Engineer: The target is a translation elongation factor-like protein from Candidatus Ryanbacteria, possibly a single domain of it: MEEKEIGTVTHYYNRAGVAVIKLADSIHIGDLVKFKKGSGDVEQAVVSLQIDHQNIPSAQRGAEVAMKVSEHVKPGTRITRLA

The starting binder is a nanobody, numbered sequentially along its chain: QVQLQESGGGLVQAGGSLRLSCAASGNDVSKYIFGWYRQAPGKERELVASISSKGRAVYADSVKGRFTISRDNAKNTVYLQMNSLKPEDTAVYYCAAARVSRSSGSPSGGRPQYYWGQGTQVTVSS

The two are predicted to dock like this:
């Protein structure tokens, strides 16, 4: 399984470099993800996940998580997990 | 496939700096995402920084503002500049590399190939 859609960006905080993501599937620190942008997909490792300002190692579908991201992503951006 | 070798670890006083290097060899090194992980005695391995194939970095809160990851694709080398070091940064540091599989039919079942170095020790004295 190369890519599975795991969520959608709901908010982006520019100064913090953080995207809030509503999850449709699970995610873990160390996963490889892509943000599906029209200008070209942005890939990164999941380095940081938070709920309520607390670091967590993983989250399940249905959660909203804050993730540090390498560049700007708009609300509505779909996210896939790579294998 | 990719082989990784870390260097640059050592003993340093708190407040000091070190620069780690990760020399990569193999095919298509520039297409890999690299990360620096660390593991202190009795602790789980922690991903502290990652750099994409396009050179964009992401950092854990514990190191942001103090550590900088970079890559030099001409030399197939990834670096971790560590400034303002603290005793809690003491760990074995590992370079890791991964690339997205282009096919669901790959022998690994579509999973990305993950490669690890042997690690380099960083010790920060108080």
């Amino acid at each position: 399984m190369e890519e599975k859609e795991i969520g959608t960006v709901t908010h982006y905080y520019n100064r913090a470099g953080v995207a809030v993501i509503k999850l449709a599937d699970s995610i873990h620190i160390g996963d490889l993800v892509k943000f599906k942008k029209g200008s070209g997909d942005v890939e990164q490792a999941v380095v940081s996940l938070q709920i309520d300002h607390q670091n967590i190692p993983s989250a399940q579908r249905g959660a909203e998580v804050a993730m540090k991201v390498s560049e700007h992503v708009k609300p509505g951006t779909r996210i896939t997990r790579l294998a | 496939q990719v082989q990784l070798q870390e260097s640059g670890g050592g003993l340093v006083q708190a407040g000091g700096s070190l620069r780690l290097s990760c020399a990569a060899s193999g095919n298509d090194v520039s297409k890999y995402i690299f990360g620096w992980y660390r593991q202190a005695p009795g602790k789980e391995r922690e991903l502290v920084a990652s750099i994409s194939s396009k050179g964009r970095a992401v950092y854990a809160d514990s190191v942001k503002g103090r550590f900088t990851i970079s890559r030099d694709n001409a030399k197939n080398t990834v670096y971790l500049q560590m400034n303002s070091l603290k005793p809690e940064d003491t760990a074995v540091y590992y370079c890791a590399a991964a690339r997205v599989s282009r096919s669901s039919g790959s022998p690994s079942g579509g999973r990305p190939q993950y490669y690890w170095g042997q690690g380099t020790q960083v010790t920060v004295s108080s």

How does it sit?

Analyst: All the structures and binding effects here are computed estimates, untested by experiment. The binder lies mainly against the target's strands. Its I33, in CDR1, rests on target L32, E43 and Q44, and framework L47 meets target I29 and V47. In CDR2, S53 hydrogen-bonds to target E43, R56 forms a salt bridge with E71, and V58 lies against V47, K68 and S70. Framework D61 pairs with target Q50 and K68, though the binder's K64 puts a like charge near that lysine. In CDR3, V100 touches target L82 and P112 touches L32.

Engineer: Do V58E in CDR2 and R102K in CDR3 together compromise binding?

Analyst: Yes, severely, by prediction. Binder V58 sits against target V47, K68 and S70, while R102 has no stable contact, and the double mutant finds no reliable placement. Burying a charge beside V47 could be costly, but the two effects can't be separated. The starting design remains the baseline.

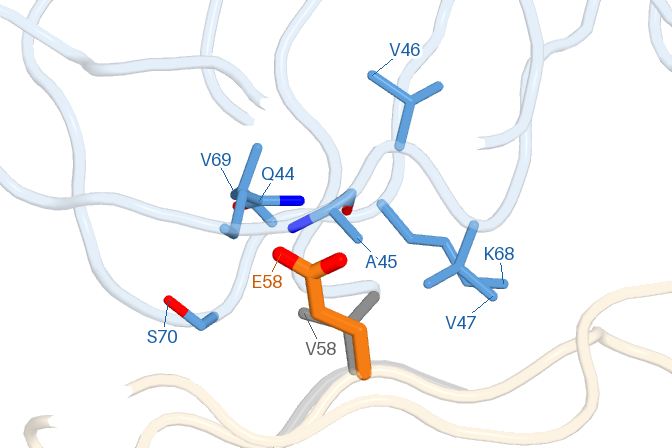
V58E, overlaid on the earlier pose near target V47, K68 and S70, with the old side chain gray, the new one orange and target residues blue. Throughout, dashed lines are the polar contacts of just the one model drawn; a bond that most other predictions lack is treated as absent in the text.

Engineer: Would V100F, in CDR3, bind better or worse than the baseline?

Analyst: Better, in the model. Valine reaches only target L82, whereas phenylalanine also covers L32, V33, K34 and E43. The ring probably shields a hydrophobic patch formed partly by the aliphatic stems of the charged residues. V100F joins the baseline.

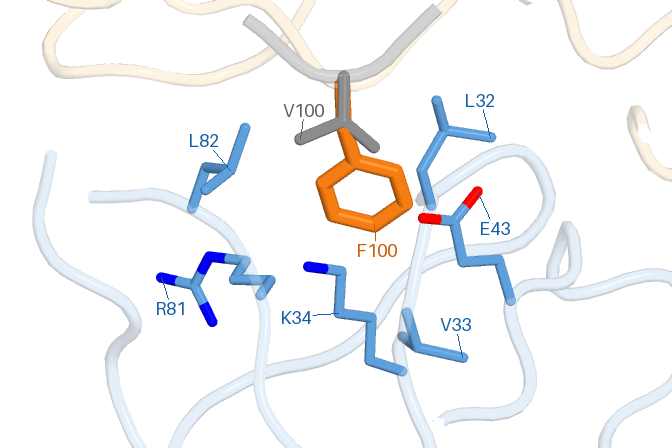
V100F among target L32, V33, K34, E43 and L82.

Engineer: Does S104W, further along CDR3, bring about stronger binding?

Analyst: No, predicted binding weakens. The serine rests against target M1, but tryptophan makes no lasting contact, so its large surface seems to go unused. S104 stays.

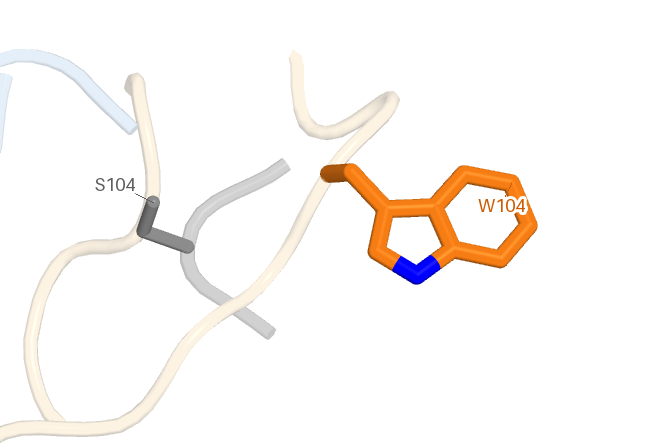
S104W, with the old binder overlaid on the new pose and no target residue close enough to draw.

Engineer: Does S50I, in CDR2, leave binding intact?

Analyst: No, it is expected to impair it badly. Binder S50 only grazes target A45 and V47, and with isoleucine the complex has no convincing arrangement. Light contact need not mean spare room, and a branched side chain may hold the surfaces apart. The baseline stands.

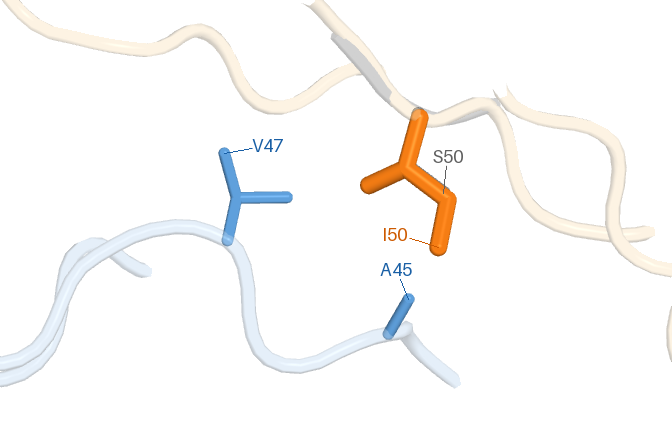
S50I, overlaid on the earlier pose beside target A45 and V47.

Engineer: Any binding benefit from I33M in CDR1?

Analyst: None, it's a large predicted liability. Methionine meets the same target residues, L32, E43 and Q44, but the binder shifts. Its Y37 and S50 gain hydrogen bonds to the backbone of target G30 and A45, and its L47 reaches A45. Meanwhile L47 loses target I29, V58 loses K68, and D61 loses Q50. Isoleucine's compact shape may set how the rest of the binder seats, and it stays.

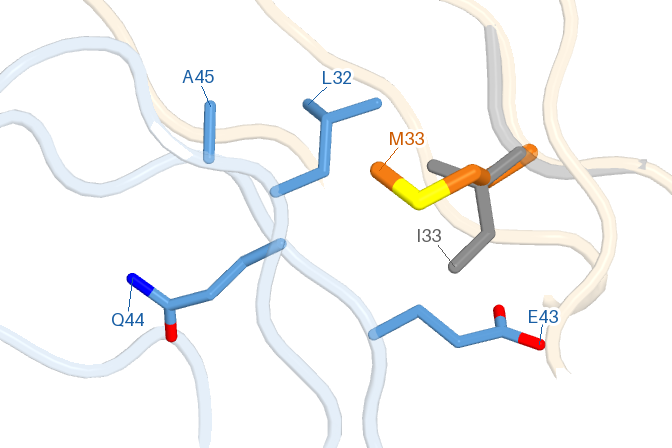
I33M near target L32, E43, Q44 and A45, with the old binder overlaid on the new pose.

Engineer: How do V58Y and F100M together affect recognition of the target?

Analyst: Predicted recognition suffers greatly. The pair replaces both the valine beside target V47 and the ring between L32 and L82, and no dependable pose emerges. Tyrosine may be too bulky, or methionine too flexible, but neither can be singled out. Both are dropped.

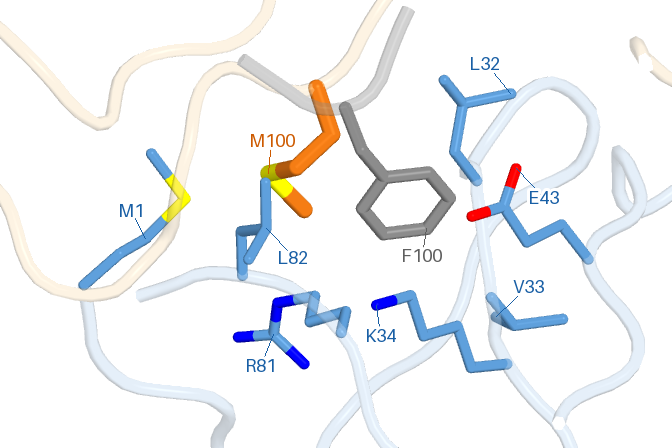
F100M, overlaid on the earlier pose near target L32, K34, E43 and L82.

Engineer: Does S50K compromise binding relative to the baseline?

Analyst: Yes, the model has it heavily compromised. In place of serine's light touch on target A45 and V47, there is no well-defined complex. Lysine brings length and charge to a nonpolar spot, and as with isoleucine, crowding is a plausible cause. Serine is kept.

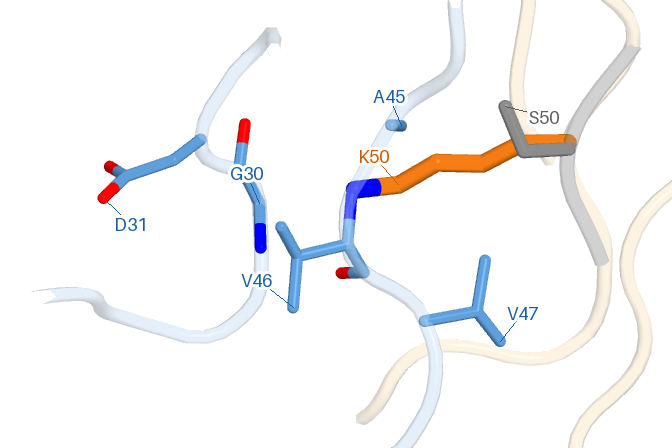
S50K, overlaid on the earlier pose near target D31, A45 and V47.

Engineer: Would a design with V58N and F100Y bind better or worse?

Analyst: Much worse, computationally, with no trustworthy pose. Asparagine puts a polar amide where valine meets target V47, and tyrosine adds a hydroxyl to the ring beside L32 and L82. Either might be buried without a partner, so the cause stays open. Neither carries forward.

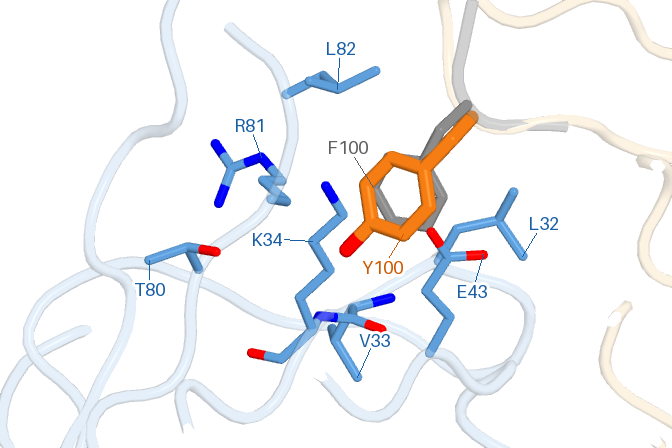
F100Y, overlaid on the earlier pose near target L32, K34, E43 and L82.

Engineer: Does F100D alone give stronger binding?

Analyst: No, modeled binding weakens sharply. Aspartate forms a salt bridge with target K34 and still touches L82, but it gives up L32 and V33 and sits near the negative E43. The new pairing apparently can't pay for that repulsion and the lost packing. F100 remains.

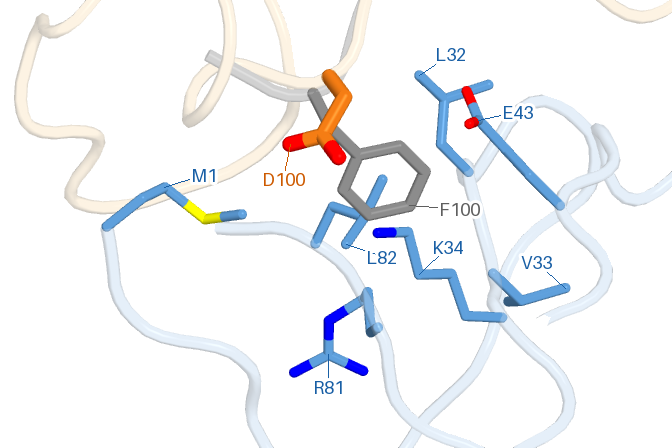
F100D among target L32, K34, E43 and L82.

Engineer: Do V58I and S101D, the latter in CDR3, leave binding intact?

Analyst: Yes, and they are predicted to improve it. Isoleucine keeps target V47, K68 and S70 and adds Q44 and V69, while the backbone of binder Y59 gains a hydrogen bond to K68. Position 101 just brushes target M1 and L82, as serine or aspartate. The visible gains cluster around 58, but this pair can't apportion the credit. Both enter the baseline, alongside F100.

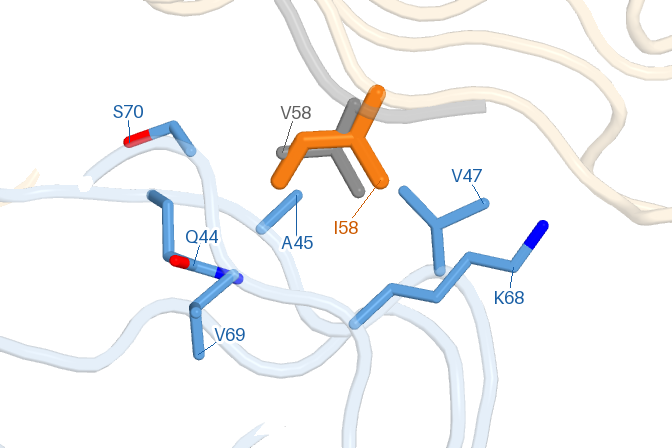
V58I among target Q44, V47, K68, V69 and S70.

Engineer: Any benefit from reverting with I58V and F100V?

Analyst: No benefit and no real harm, by prediction. V58 loses target Q44 and V69, and the Y59 hydrogen bond goes. V100 keeps only E43 of the ring's contacts, which in this baseline include R81. In exchange, binder I33 reaches target A45, and S52 and the S53 backbone engage E43, which may compensate. This design differs from the start only by S101D, so holding level suggests that aspartate contributes. The baseline keeps I58 and F100.

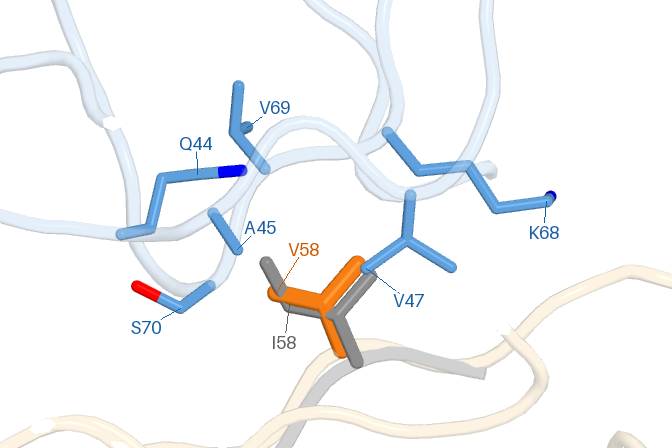
I58V beside target Q44, V47, K68, V69 and S70.

Engineer: What does S52N, in CDR2, do to recognition?

Analyst: Recognition improves in the model. Serine hardly reaches target E43, whereas the longer asparagine hydrogen-bonds to its backbone. An amide suits the exposed backbone of a strand, and this one may steady the whole pose, since binder S103 and S104 now settle on target L32 and L82. N52 is carried forward.

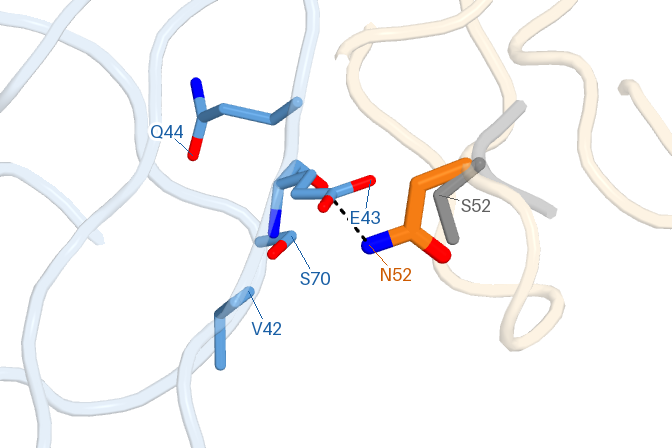
S52N beside target V42, E43 and Q44.

Engineer: Does combining S50Y with A98L, in CDR3, compromise binding?

Analyst: Yes, the predicted loss is large. Binder S50 skims target A45 and V47, and A98 rests on L32. With both enlarged, the binder has no credible placement. Crowding at 50 would fit the earlier mutations there, which leaves leucine's own effect unknown. Both small residues stay.

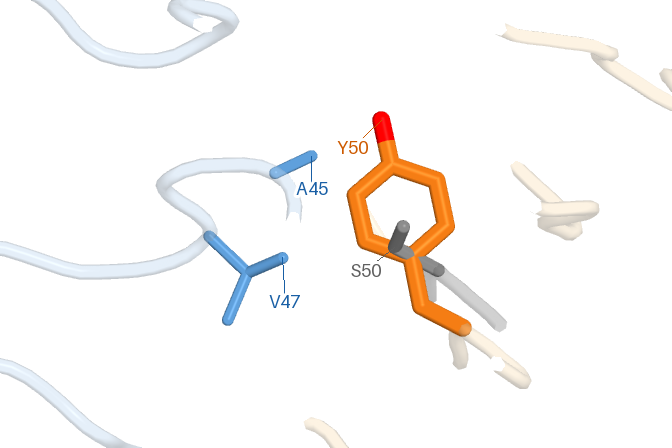
S50Y beside target A45 and V47.

Engineer: Would F100R bind better or worse than the baseline?

Analyst: Far worse, as modeled. Arginine finds a salt bridge with target E3, but abandons the ring's packing and sits near the positive K34. Binder S103, S104 and Y114 also lose target L32, L82 and G30. With both K34 and E43 bordering this patch, either charge seems to meet a repelling neighbor. F100 is retained.

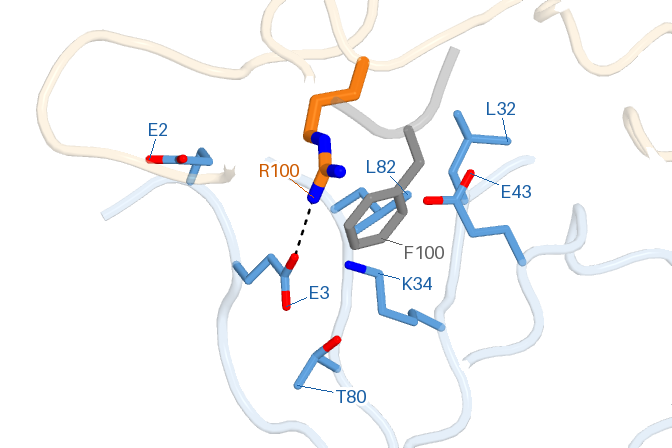
F100R near target E3, L32, K34, E43 and L82.

Engineer: Does S50V strengthen binding?

Analyst: No, it is expected to weaken it greatly. Valine presses on target V47, which serine only skims, but binder L47 loses target I29, R56 loses its packing on S70, and I58 loses Q44. A closer local contact seems to wedge the surrounding interface apart. The baseline is unchanged.

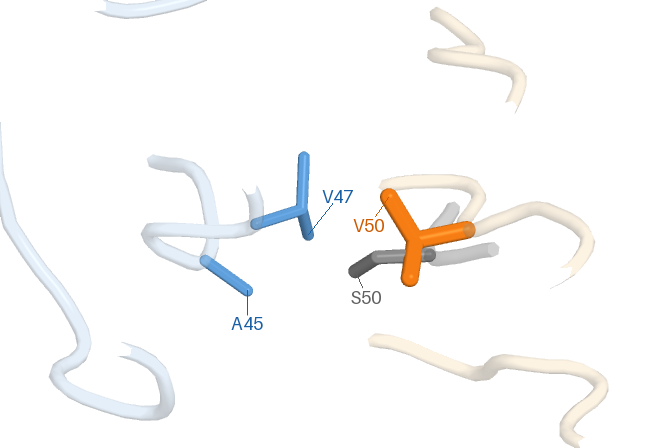
S50V beside target A45 and V47.

Engineer: Does D101N leave binding intact?

Analyst: No, predicted binding is impaired. Aspartate lightly touches target M1 and L82, and asparagine only L82. Binder F100 also loses target R81, and S103 and S104 lose L32 and L82. The two side chains are similar in shape, so the charge may help position CDR3, though the direct contacts don't show how. D101 stays.

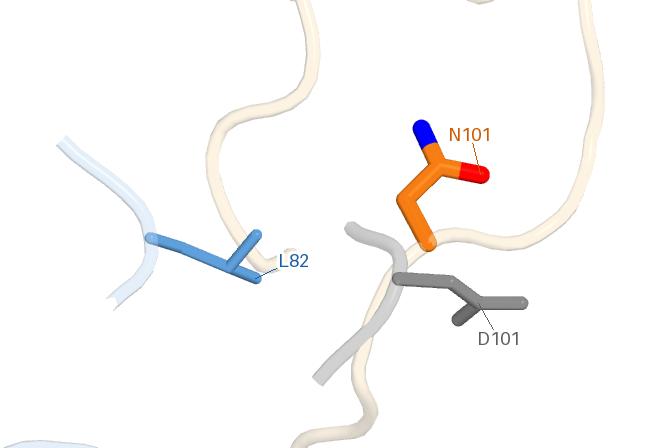
D101N near target L82.

Engineer: Any binding benefit from R111Y in CDR3?

Analyst: Neither benefit nor harm is predicted. Arginine has only a glancing contact with target D31. Tyrosine lies against G30, but binder S103 and S104 lose L32 and L82, and the changes may cancel. The baseline keeps R111.

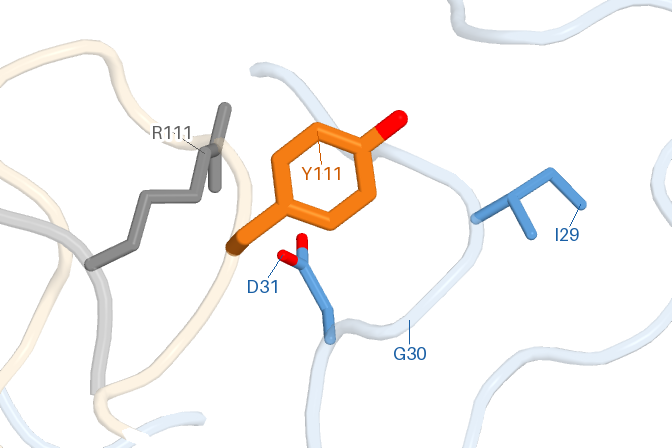
R111Y near target I29, G30 and D31, with the old binder overlaid on the new pose.

Engineer: And how does S50T affect recognition?

Analyst: It suffers in the model, though less than with valine. Threonine sits more firmly than serine against target A45 and V47. Keeping the hydroxyl may soften the cost, but even one extra methyl appears to be too much. S50 remains.

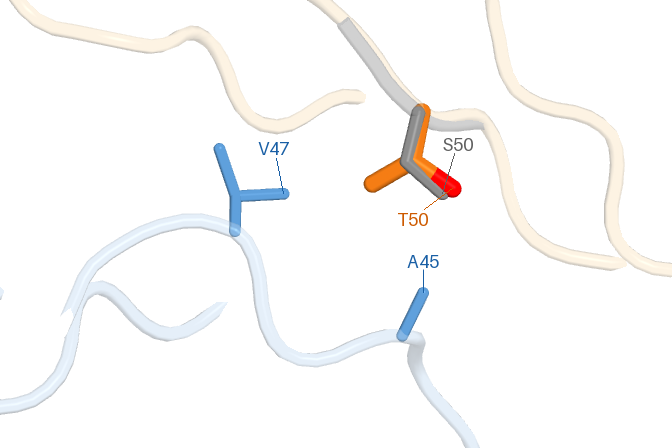
S50T beside target A45 and V47.

Engineer: Which design is best overall?

Analyst: The one carrying S52N, V58I, V100F and S101D. It is predicted to bind far better than the start, with a confidently modeled interface: QVQLQESGGGLVQAGGSLRLSCAASGNDVSKYIFGWYRQAPGKERELVASINSKGRAIYADSVKGRFTISRDNAKNTVYLQMNSLKPEDTAVYYCAAARFDRSSGSPSGGRPQYYWGQGTQVTVSS

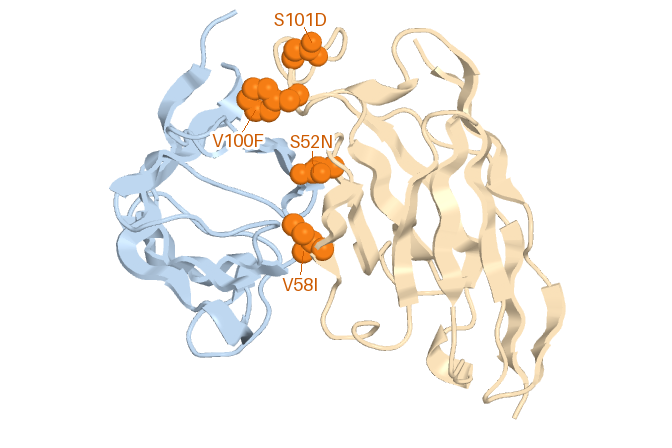
The whole final complex, with the target pale blue, the binder pale orange and side chains that differ from the start as orange spheres.

Engineer: So what does this target want from a binder?

Analyst: The predictions favor nonpolar side chains of well-matched size. Binder I33 suits target L32, E43 and Q44, with L47 against I29 and V47. Position 58 accommodates isoleucine or valine beside target V47 and K68. Other residues there fare poorly, though always alongside a second mutation. Phenylalanine at 100 covers the patch between target L32 and L82, although valine holds level in a design with V58 and D101.

Around that packing, they favor asparagine at 52 to bond with the backbone of target E43, and aspartate at 101 despite its slight direct contact. The best model also has binder K54 and Y114 bonding to the backbone of target D41 and G30, R56 pairing with E71, and D61 with Q50 and K68, though no mutation probes those positions.

They argue against either charge at 100, methionine at 33 and tryptophan at 104. Position 50, facing target A45 and V47, is best left as serine, since every larger replacement tried lowers predicted binding.